Designing a minibinder for an Agaricales sulfhydryl oxidase

Target, sulfhydryl oxidase from Agaricales: MAGFAALAAVASESSGTAKNVTPTAYRSDEPPPGCPPDVEQLGRATWTFLHATAAYYPEKPTPTQRANMLMLLKSLPVLYPCTWCAQDFGESIEENKPDVSGRVALSRWLCERHNEVNEKLGKERFDCAKVDERWKDGPPDGSCD

Starting binder: NEETKFNLRGVIDFFEGELKELYEELEEFRKNGEDDTDEYKALLAHYKNSYGDYEEVKEELKNA

This is the structural model for those sequences.
């Protein structure tokens, strides 16, 4: 995620390599038992929430639904608990205003913002034609059913 | 009912703030002589769409 994970990754790198090595469960998307999420885990959870929200957003939203979607997205730069992440996302949505006109448009817009983050992190681009598979339906072979 | 009216007023307040910000951005383009750019035209379309939504929500409040 452009604003969330990119800045967090940079901050993590600048804090050095002396991070405590923990059990292999620490490499998962879950914190160790009893521990709060770290910045990368929060970022992944945030992307999961946003993509699922877009995948279930109406195909033909009402004006109120469009406003509420905009309010949700615009609240993140103000409230997200990583200041640098929040600022980067805020700049991204000002430069590329959210397309809340319908499910397909919103999902594509969000996928493009996510790919901007992936490029900054050296990760491969998601195929935006497959957002429903990734975030709502699962693979076509039904293996997550 | 009163909950519906409350929610619609909140949406209207949001649109009024949003439209003010969009209008100010559009004015910045005009002051810089950039009102014939694709960026300006896209922003203007966004403003017009938001304005239409704002008008529709005001009508919903009137009938609520």
């Amino acid at each position: 995620m452009a604003g969330f994970a990119a800045l967090a990754a940079v901050a993590s790198e600048s804090s050095g390599t002396a991070k405590n090595v923990t059990p292999t469960a620490y490499r998962s998307d879950e914190p160790p038992p009893g521990c709060p999420p770290d910045v990368e885990q929060l970022g992944r959870a945030t992307w999961t929430f946003l993509h699922a929200t877009a995948a279930y957003y109406p195909e033909k939203p009402t004006p109120t639904q469009r406003a509420n979607m905009l309010m949700l997205l615009k609240s993140l730069p103000v409230l997200y608990p990583c200041t640098w992440c929040a600022q980067d996302f805020g700049e991204s949505i000002e430069e590329n205003k959210p397309d809340v006109s319908g499910r397909v448009a919103l999902s594509r817009w969000l996928c493009e913002r996510h790919n901007e983050v992936n490029e900054k992190l050296g990760k491969e681009r998601f195929d935006c034609a497959k957002v429903d598979e990734r975030w709502k339906d699962g693979p076509p072979d039904g293996s997550c059913d | 009912n009163e909950e519906t009216k409350f929610n619609l007023r909140g949406v209207i307040d949001f649109f009024e703030g949003e439209l003010k910000e969009l209008y100010e951005e559009l004015e910045e383009f005009r002051k810089n002589g950039e009102d014939d750019t694709d960026e300006y035209k896209a922003l203007l379309a966004h403003y017009k769409n938001s304005y239409g939504d704002y008008e529709e929500v005001k009508e919903e409040l009137k009938n609520a």

All structures and binding effects here are model predictions, and experiments might show something different.

Step 1. Q: Might the F15L/D53Y/E56R variant be expected to bind more poorly than the template, meaning the best design so far, here the starting binder?
A: Yes, much poorer binding is expected, and the model cannot place it reliably. In the template, F15 on binder helix 1 rests on target A67, while D53 and E56 on helix 2 touch target P63. D53 also forms a salt bridge with target R66. Tyrosine gives up that charge pair and arginine adds positive charge nearby, either of which may hurt.

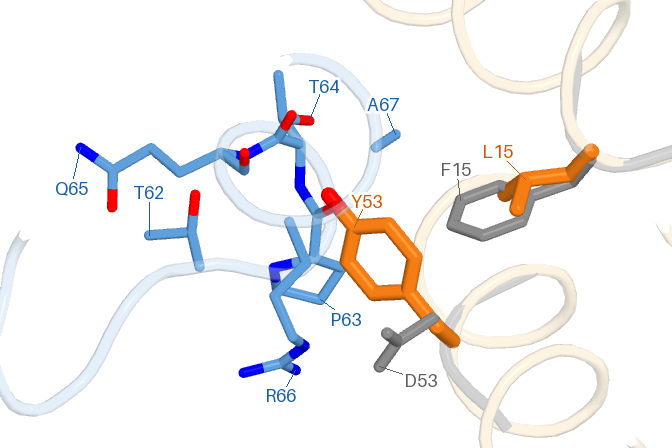
D53Y and F15L, laid onto the template's pose near target P63, R66 and A67, with old side chains gray, new ones orange and target residues blue. Only one of the repeated predictions is pictured each time, with dashes for its possible hydrogen bonds; a bond that most other predictions lack is treated as absent in the text.

Step 2. Q: Does L8I/F14M/E25N/L43P reduce the binder's predicted affinity?
A: Yes, affinity seems to fall sharply, with no dependable binding mode. Binder F14 normally lies against target A67, L70, M71 and K74, and L8 grazes target T64. Binder L43 touches target K97, which also pairs with binder E25. Losing the ring or that salt bridge could matter, and proline may disrupt helix 2.

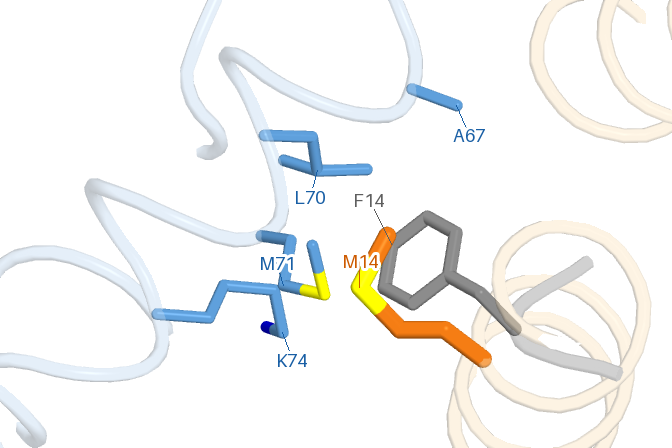
F14M beside target A67, L70, M71 and K74.

Step 3. Q: Does H46F strengthen the binder's modelled hold on the target?
A: Yes, it strengthens predicted binding. On binder helix 2, histidine contacts target K97, whereas phenylalanine reaches target L70 as well. A nonpolar ring probably suits leucine and the hydrocarbon stem of lysine better than a polar one. H46F enters the template.

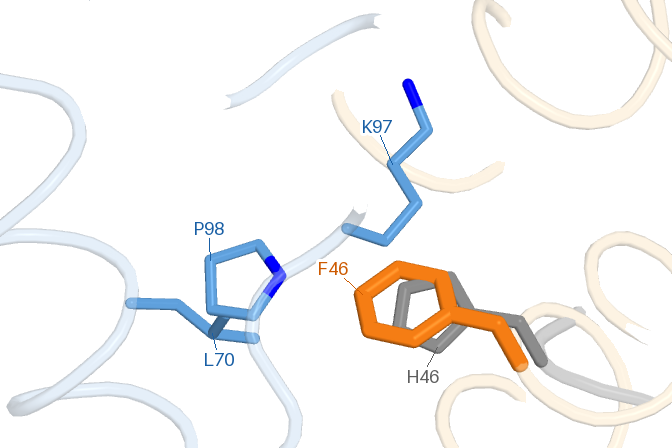
H46F with target L70, K97 and P98.

Step 4. Q: With F14Y/F15L/D53A, would the binder be predicted to hold on more firmly?
A: No, far less firmly, and its placement becomes uncertain. Tyrosine brings a hydroxyl to the mostly nonpolar target patch under binder F14, leucine shrinks the side chain over target A67, and alanine cannot pair with target R66. Their separate effects are unknown.

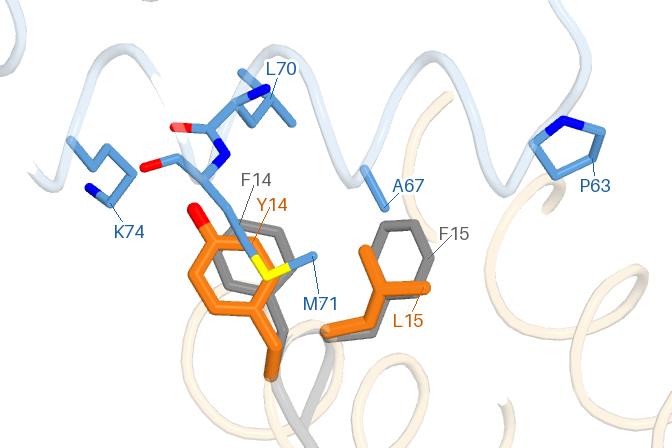
F14Y and F15L, laid onto the template's pose near target A67, L70, M71 and K74.

Step 5. Q: Does V57L impair predicted binding?
A: Yes, modelled binding is badly impaired. Valine on binder helix 2 only brushes target P63 and T64. Leucine presses against both, but binder F14 loses target A67. The longer side chain may wedge the helices away from their better fit, so closer local contact need not help.

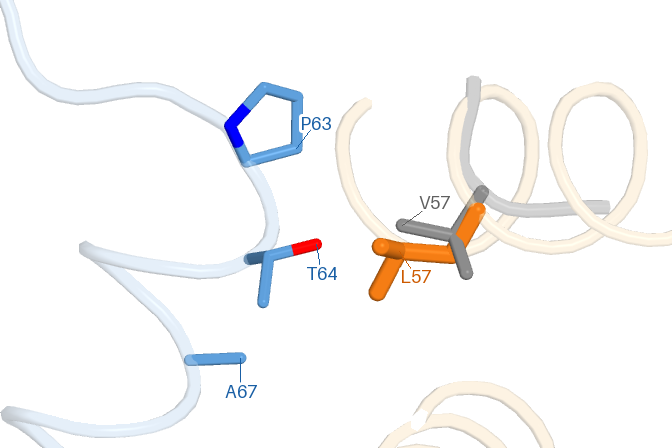
V57L next to target P63, T64 and A67.

Step 6. Q: Should I prioritize E21Q/F46W/D53Q/E60K when choosing binders to make?
A: No; predicted binding falls steeply, and no clear docking emerges. Tryptophan may be too bulky where binder F46 meets target L70 and K97, and glutamine lacks the charge that D53 offers target R66. Binder E21 has no lasting contact in this template, and E60 only skims target T64, making them less obvious suspects.

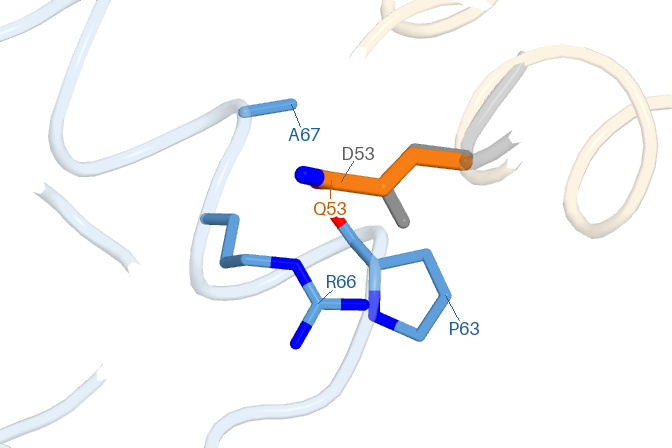
D53Q, laid onto the template's pose near target P63, R66 and A67.

Step 7. Q: Might the E21R/L22F/V57L variant be expected to bind more poorly?
A: Yes, far poorer binding is expected, with an unresolved position on the target. V57L is damaging alone and could account for this. Little can therefore be learned about reversing the charge at binder 21 or enlarging L22, which lightly touches target K97.

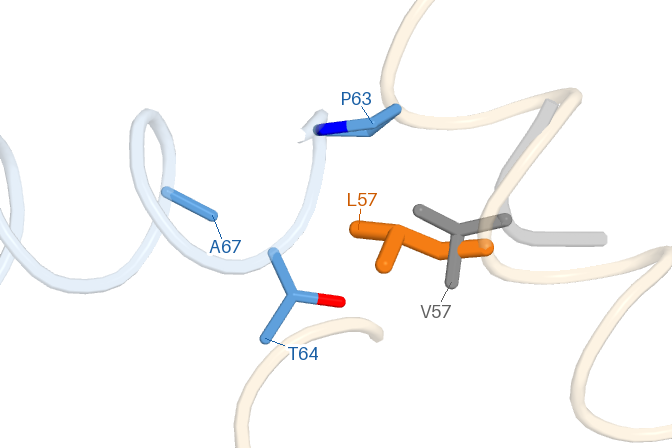
V57L near target P63, T64 and A67.

Step 8. Q: Does V11N/E25N/E56M reduce predicted affinity?
A: Yes, affinity seems to decrease. Binder V11 only brushes the target, while asparagine settles against target T64 and A67 and hydrogen-bonds to N68. Methionine at binder 56 keeps target P63. However, both the salt bridge from binder 25 and the contact from binder L43 to target K97 disappear. Those losses may outweigh the new bond and the relief of repulsion between binder E25 and target E94.

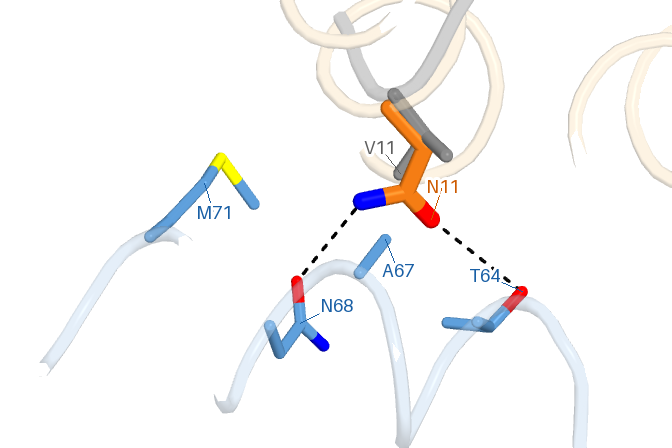
V11N among target T64, A67, N68 and M71.

Step 9. Q: Does E25P/L43Q/F46V/E56N strengthen the modelled hold?
A: No, predicted binding gets much weaker, and the model finds no trustworthy arrangement. Binder E25, L43 and F46 all engage target K97, and here they lose charge, nonpolar character and size, respectively. Proline may also distort helix 1, and asparagine shortens the side chain facing target P63.

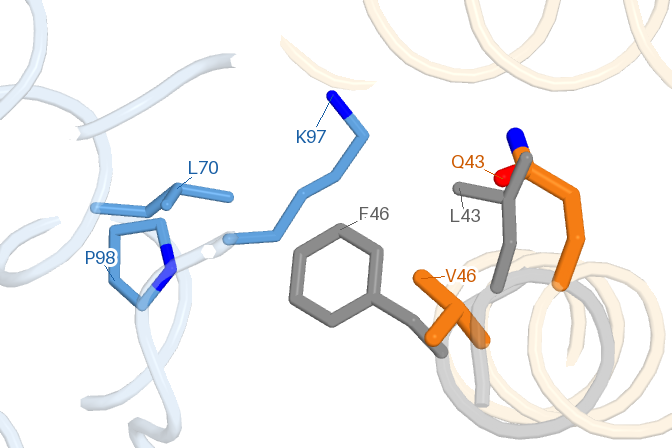
F46V and L43Q near target L70, K97 and P98.

Step 10. Q: With D13A/E39K/A45G, would the binder be predicted to hold on more firmly?
A: Yes, more firmly. Binder positions 13 and 45 stay clear of the target before and after. On helix 2, E39 has no regular partner, while lysine just reaches target E95. Opposite charges may help, but so faint a contact hardly explains the gain, and no replacement is isolated. All three join the template.

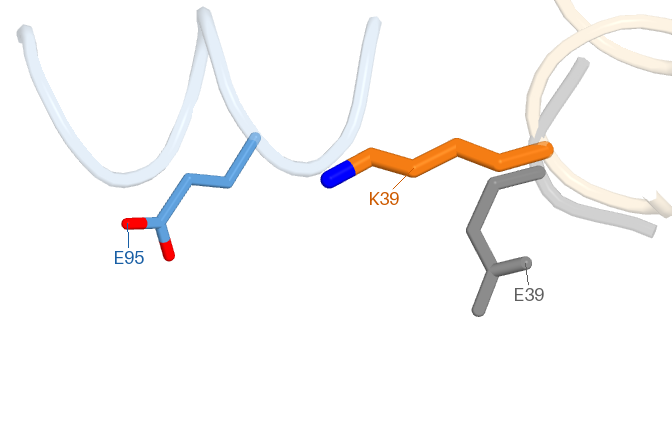
E39K near target E95.

Step 11. Q: Does T4R/F15L/E28A/A64V impair predicted binding?
A: No; modelled binding is left about intact. Leucine at binder 15 still covers target A67, binder E18 gains contact with target L70, and the other replaced positions stay off the interface. Leucine can evidently serve here, which suggests that its companions drive the losses in steps 1 and 4. The template is unchanged.

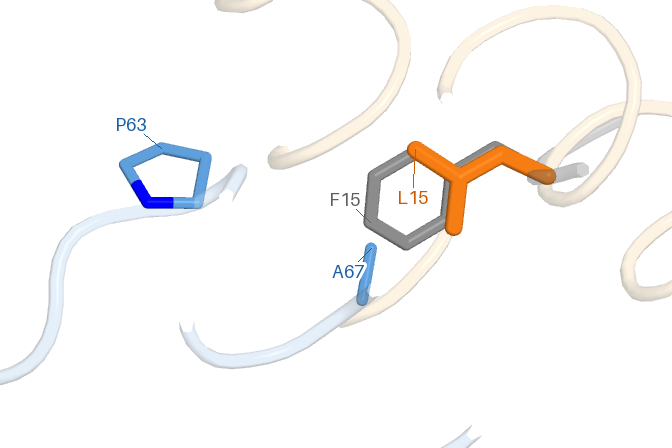
F15L beside target P63 and A67.

Step 12. Q: Should I prioritize V11W/F14Y/F15L?
A: No; predicted binding drops heavily, leaving the complex ill-defined. Binder V11 sits against target T64, where tryptophan may not fit. Since F15L is tolerated in step 11, suspicion falls on that bulk or on the hydroxyl of Y14 facing target A67, L70 and M71.

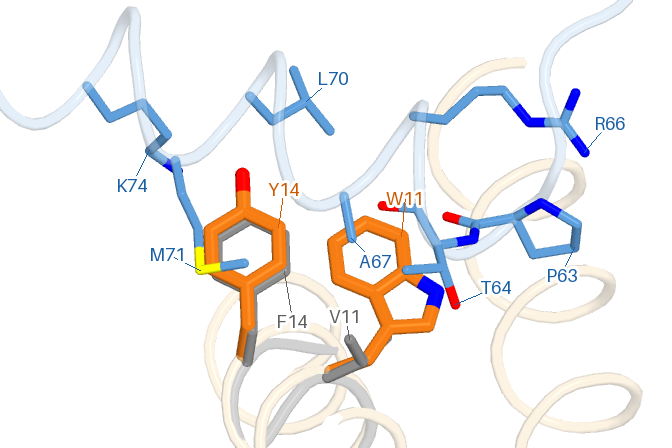
F14Y and V11W, laid onto the template's pose near target T64, A67, L70 and M71.

Step 13. Q: Might the L8N/F14V/K39H/E56Y variant be expected to bind more poorly?
A: Yes, much poorer binding is expected, and its docking is unreliable. Valine probably cannot span target A67, L70 and M71 as binder F14 does. The other replacements alter light contacts with target T64 and E95 and put a large ring by target P63, so the cause remains open.

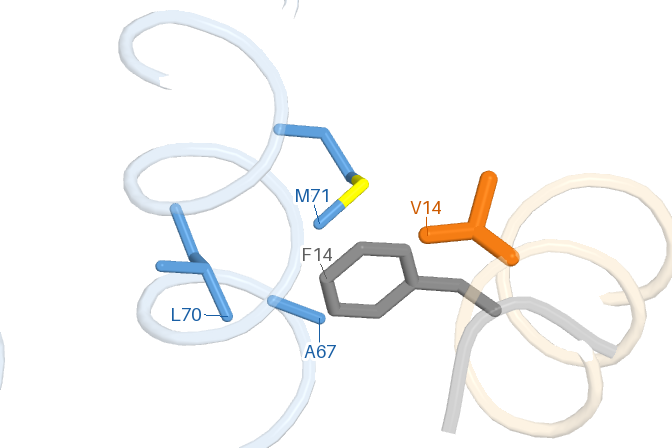
F14V facing target A67, L70 and M71.

Step 14. Q: Does E21D reduce predicted affinity?
A: No, affinity seems steady. Glutamate on binder helix 1 just reaches target K74, and the shorter aspartate does not. Binder L22 also loses target K97. Both contacts appear dispensable here, and the template keeps E21.

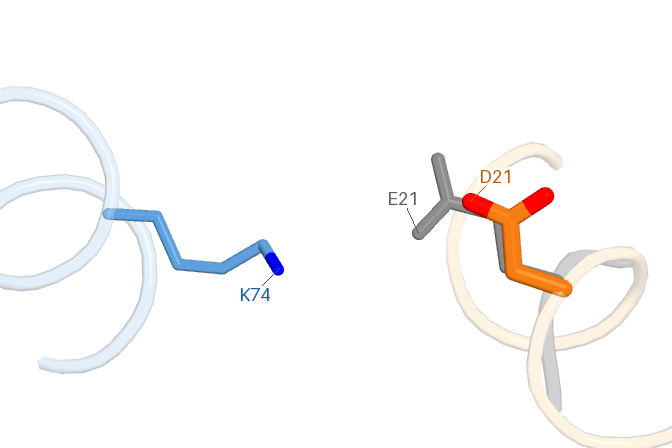
E21D near target K74.

Step 15. Q: Does V11I/F29L/Y54R/E56Q strengthen the modelled hold?
A: Yes, it strengthens predicted binding. Isoleucine at binder 11 keeps target T64 and adds A67, glutamine at 56 stays on target P63, and binder F15 and V57 now meet P63 too. Binder 29 and 54 remain out of contact. A modestly larger nonpolar side chain may seat this end more snugly, though V11I is not tested alone. All four pass into the template.

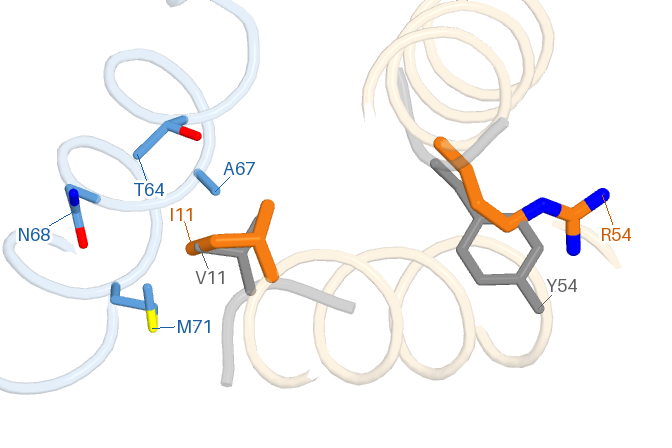
V11I and Y54R, with target T64, A67, N68 and M71.

Step 16. Q: With K48E, would the binder be predicted to hold on more firmly?
A: No, about as firmly as before. Neither side chain at this site on binder helix 2 engages the target, which probably explains why reversing the charge matters little. The template retains K48.

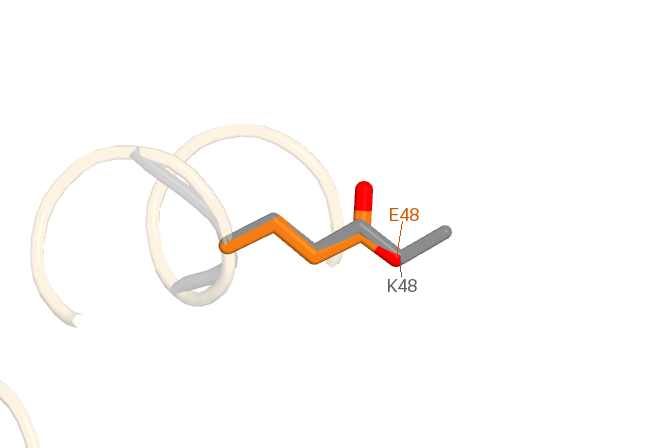
K48E, with no target residue close enough to draw.

Step 17. Q: Does E3A/E28V/L44K impair predicted binding?
A: No; modelled binding stays much the same. Binder 3 and 28 on helix 1 and 44 on helix 2 lack stable target contacts before and after, so their charges seem unimportant. None is carried forward.

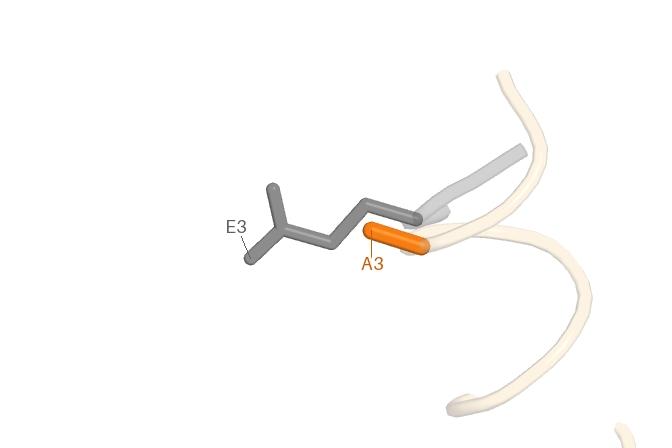
E3A, with no target residue nearby.

Step 18. Q: Should I prioritize I11F/E18D/V57L?
A: No; predicted binding falls a long way, and the binder has no convincing placement. V57L may again be enough. In addition, phenylalanine could crowd target T64 and A67, where binder I11 fits, and aspartate may be too short to keep the salt bridge from binder 18 to target K74.

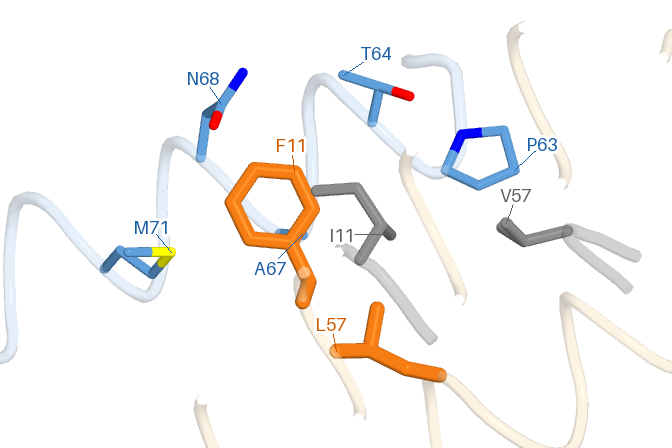
I11F and V57L near target P63, T64 and A67.

Step 19. Q: Might the E24A variant be expected to bind more poorly?
A: No; binding should be similar in the model. Neither glutamate nor alanine at this site on binder helix 1 has a consistent target partner, so there is little to lose. The template stands.

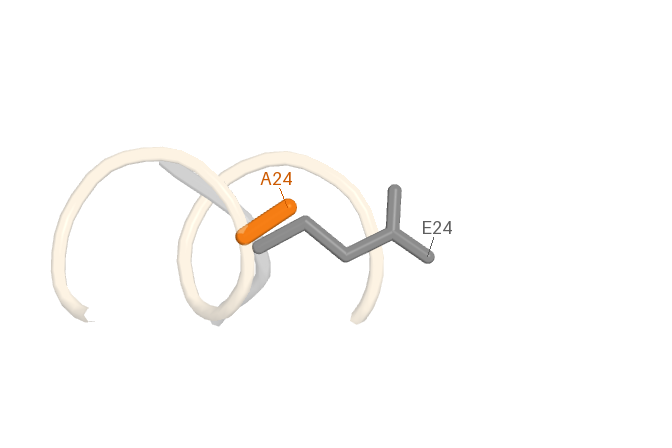
E24A, with no target residue within drawing range.

The best design is the template from step 15, predicted to bind far better than the start. It carries H46F, D13A/E39K/A45G and V11I/F29L/Y54R/E56Q.

Final binder: NEETKFNLRGIIAFFEGELKELYEELEELRKNGEDDTDKYKALLGFYKNSYGDREQVKEELKNA

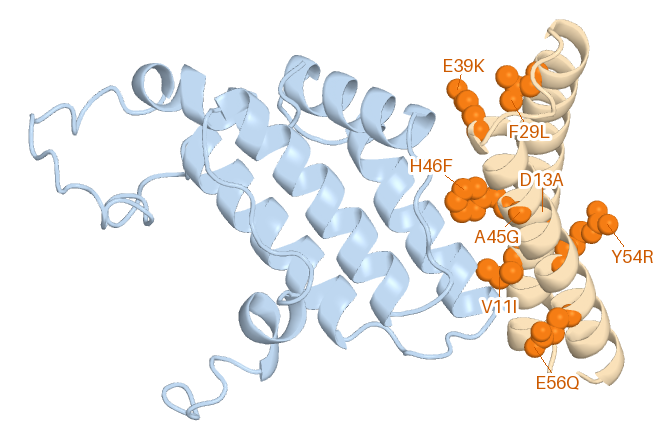
The final complex, with the target pale blue, the binder pale orange and side chains that differ from the start as orange spheres.

The predictions favor closely fitted nonpolar side chains along the target helix from P63 to M71: binder I11 on T64 and A67, F14 across A67, L70 and M71, F15 on P63 and A67 (leucine seems tolerable), and V57, beside Q56, on P63. At the target loop they favor binder F46, the only replacement that helps in isolation, which ends up against K97, P98 and D99, with binder L22 and L43 also on K97. Acidic side chains supply salt bridges: binder D53 to target R66, E25 to target K97, and E18 and the less critical E21 to target K74.

The predictions argue most directly against leucine at binder 57. Aromatic bulk at 11, replacing F14, removing the charge at 25 or 53, and proline within the helices also look unfavorable, although each appears only alongside other replacements.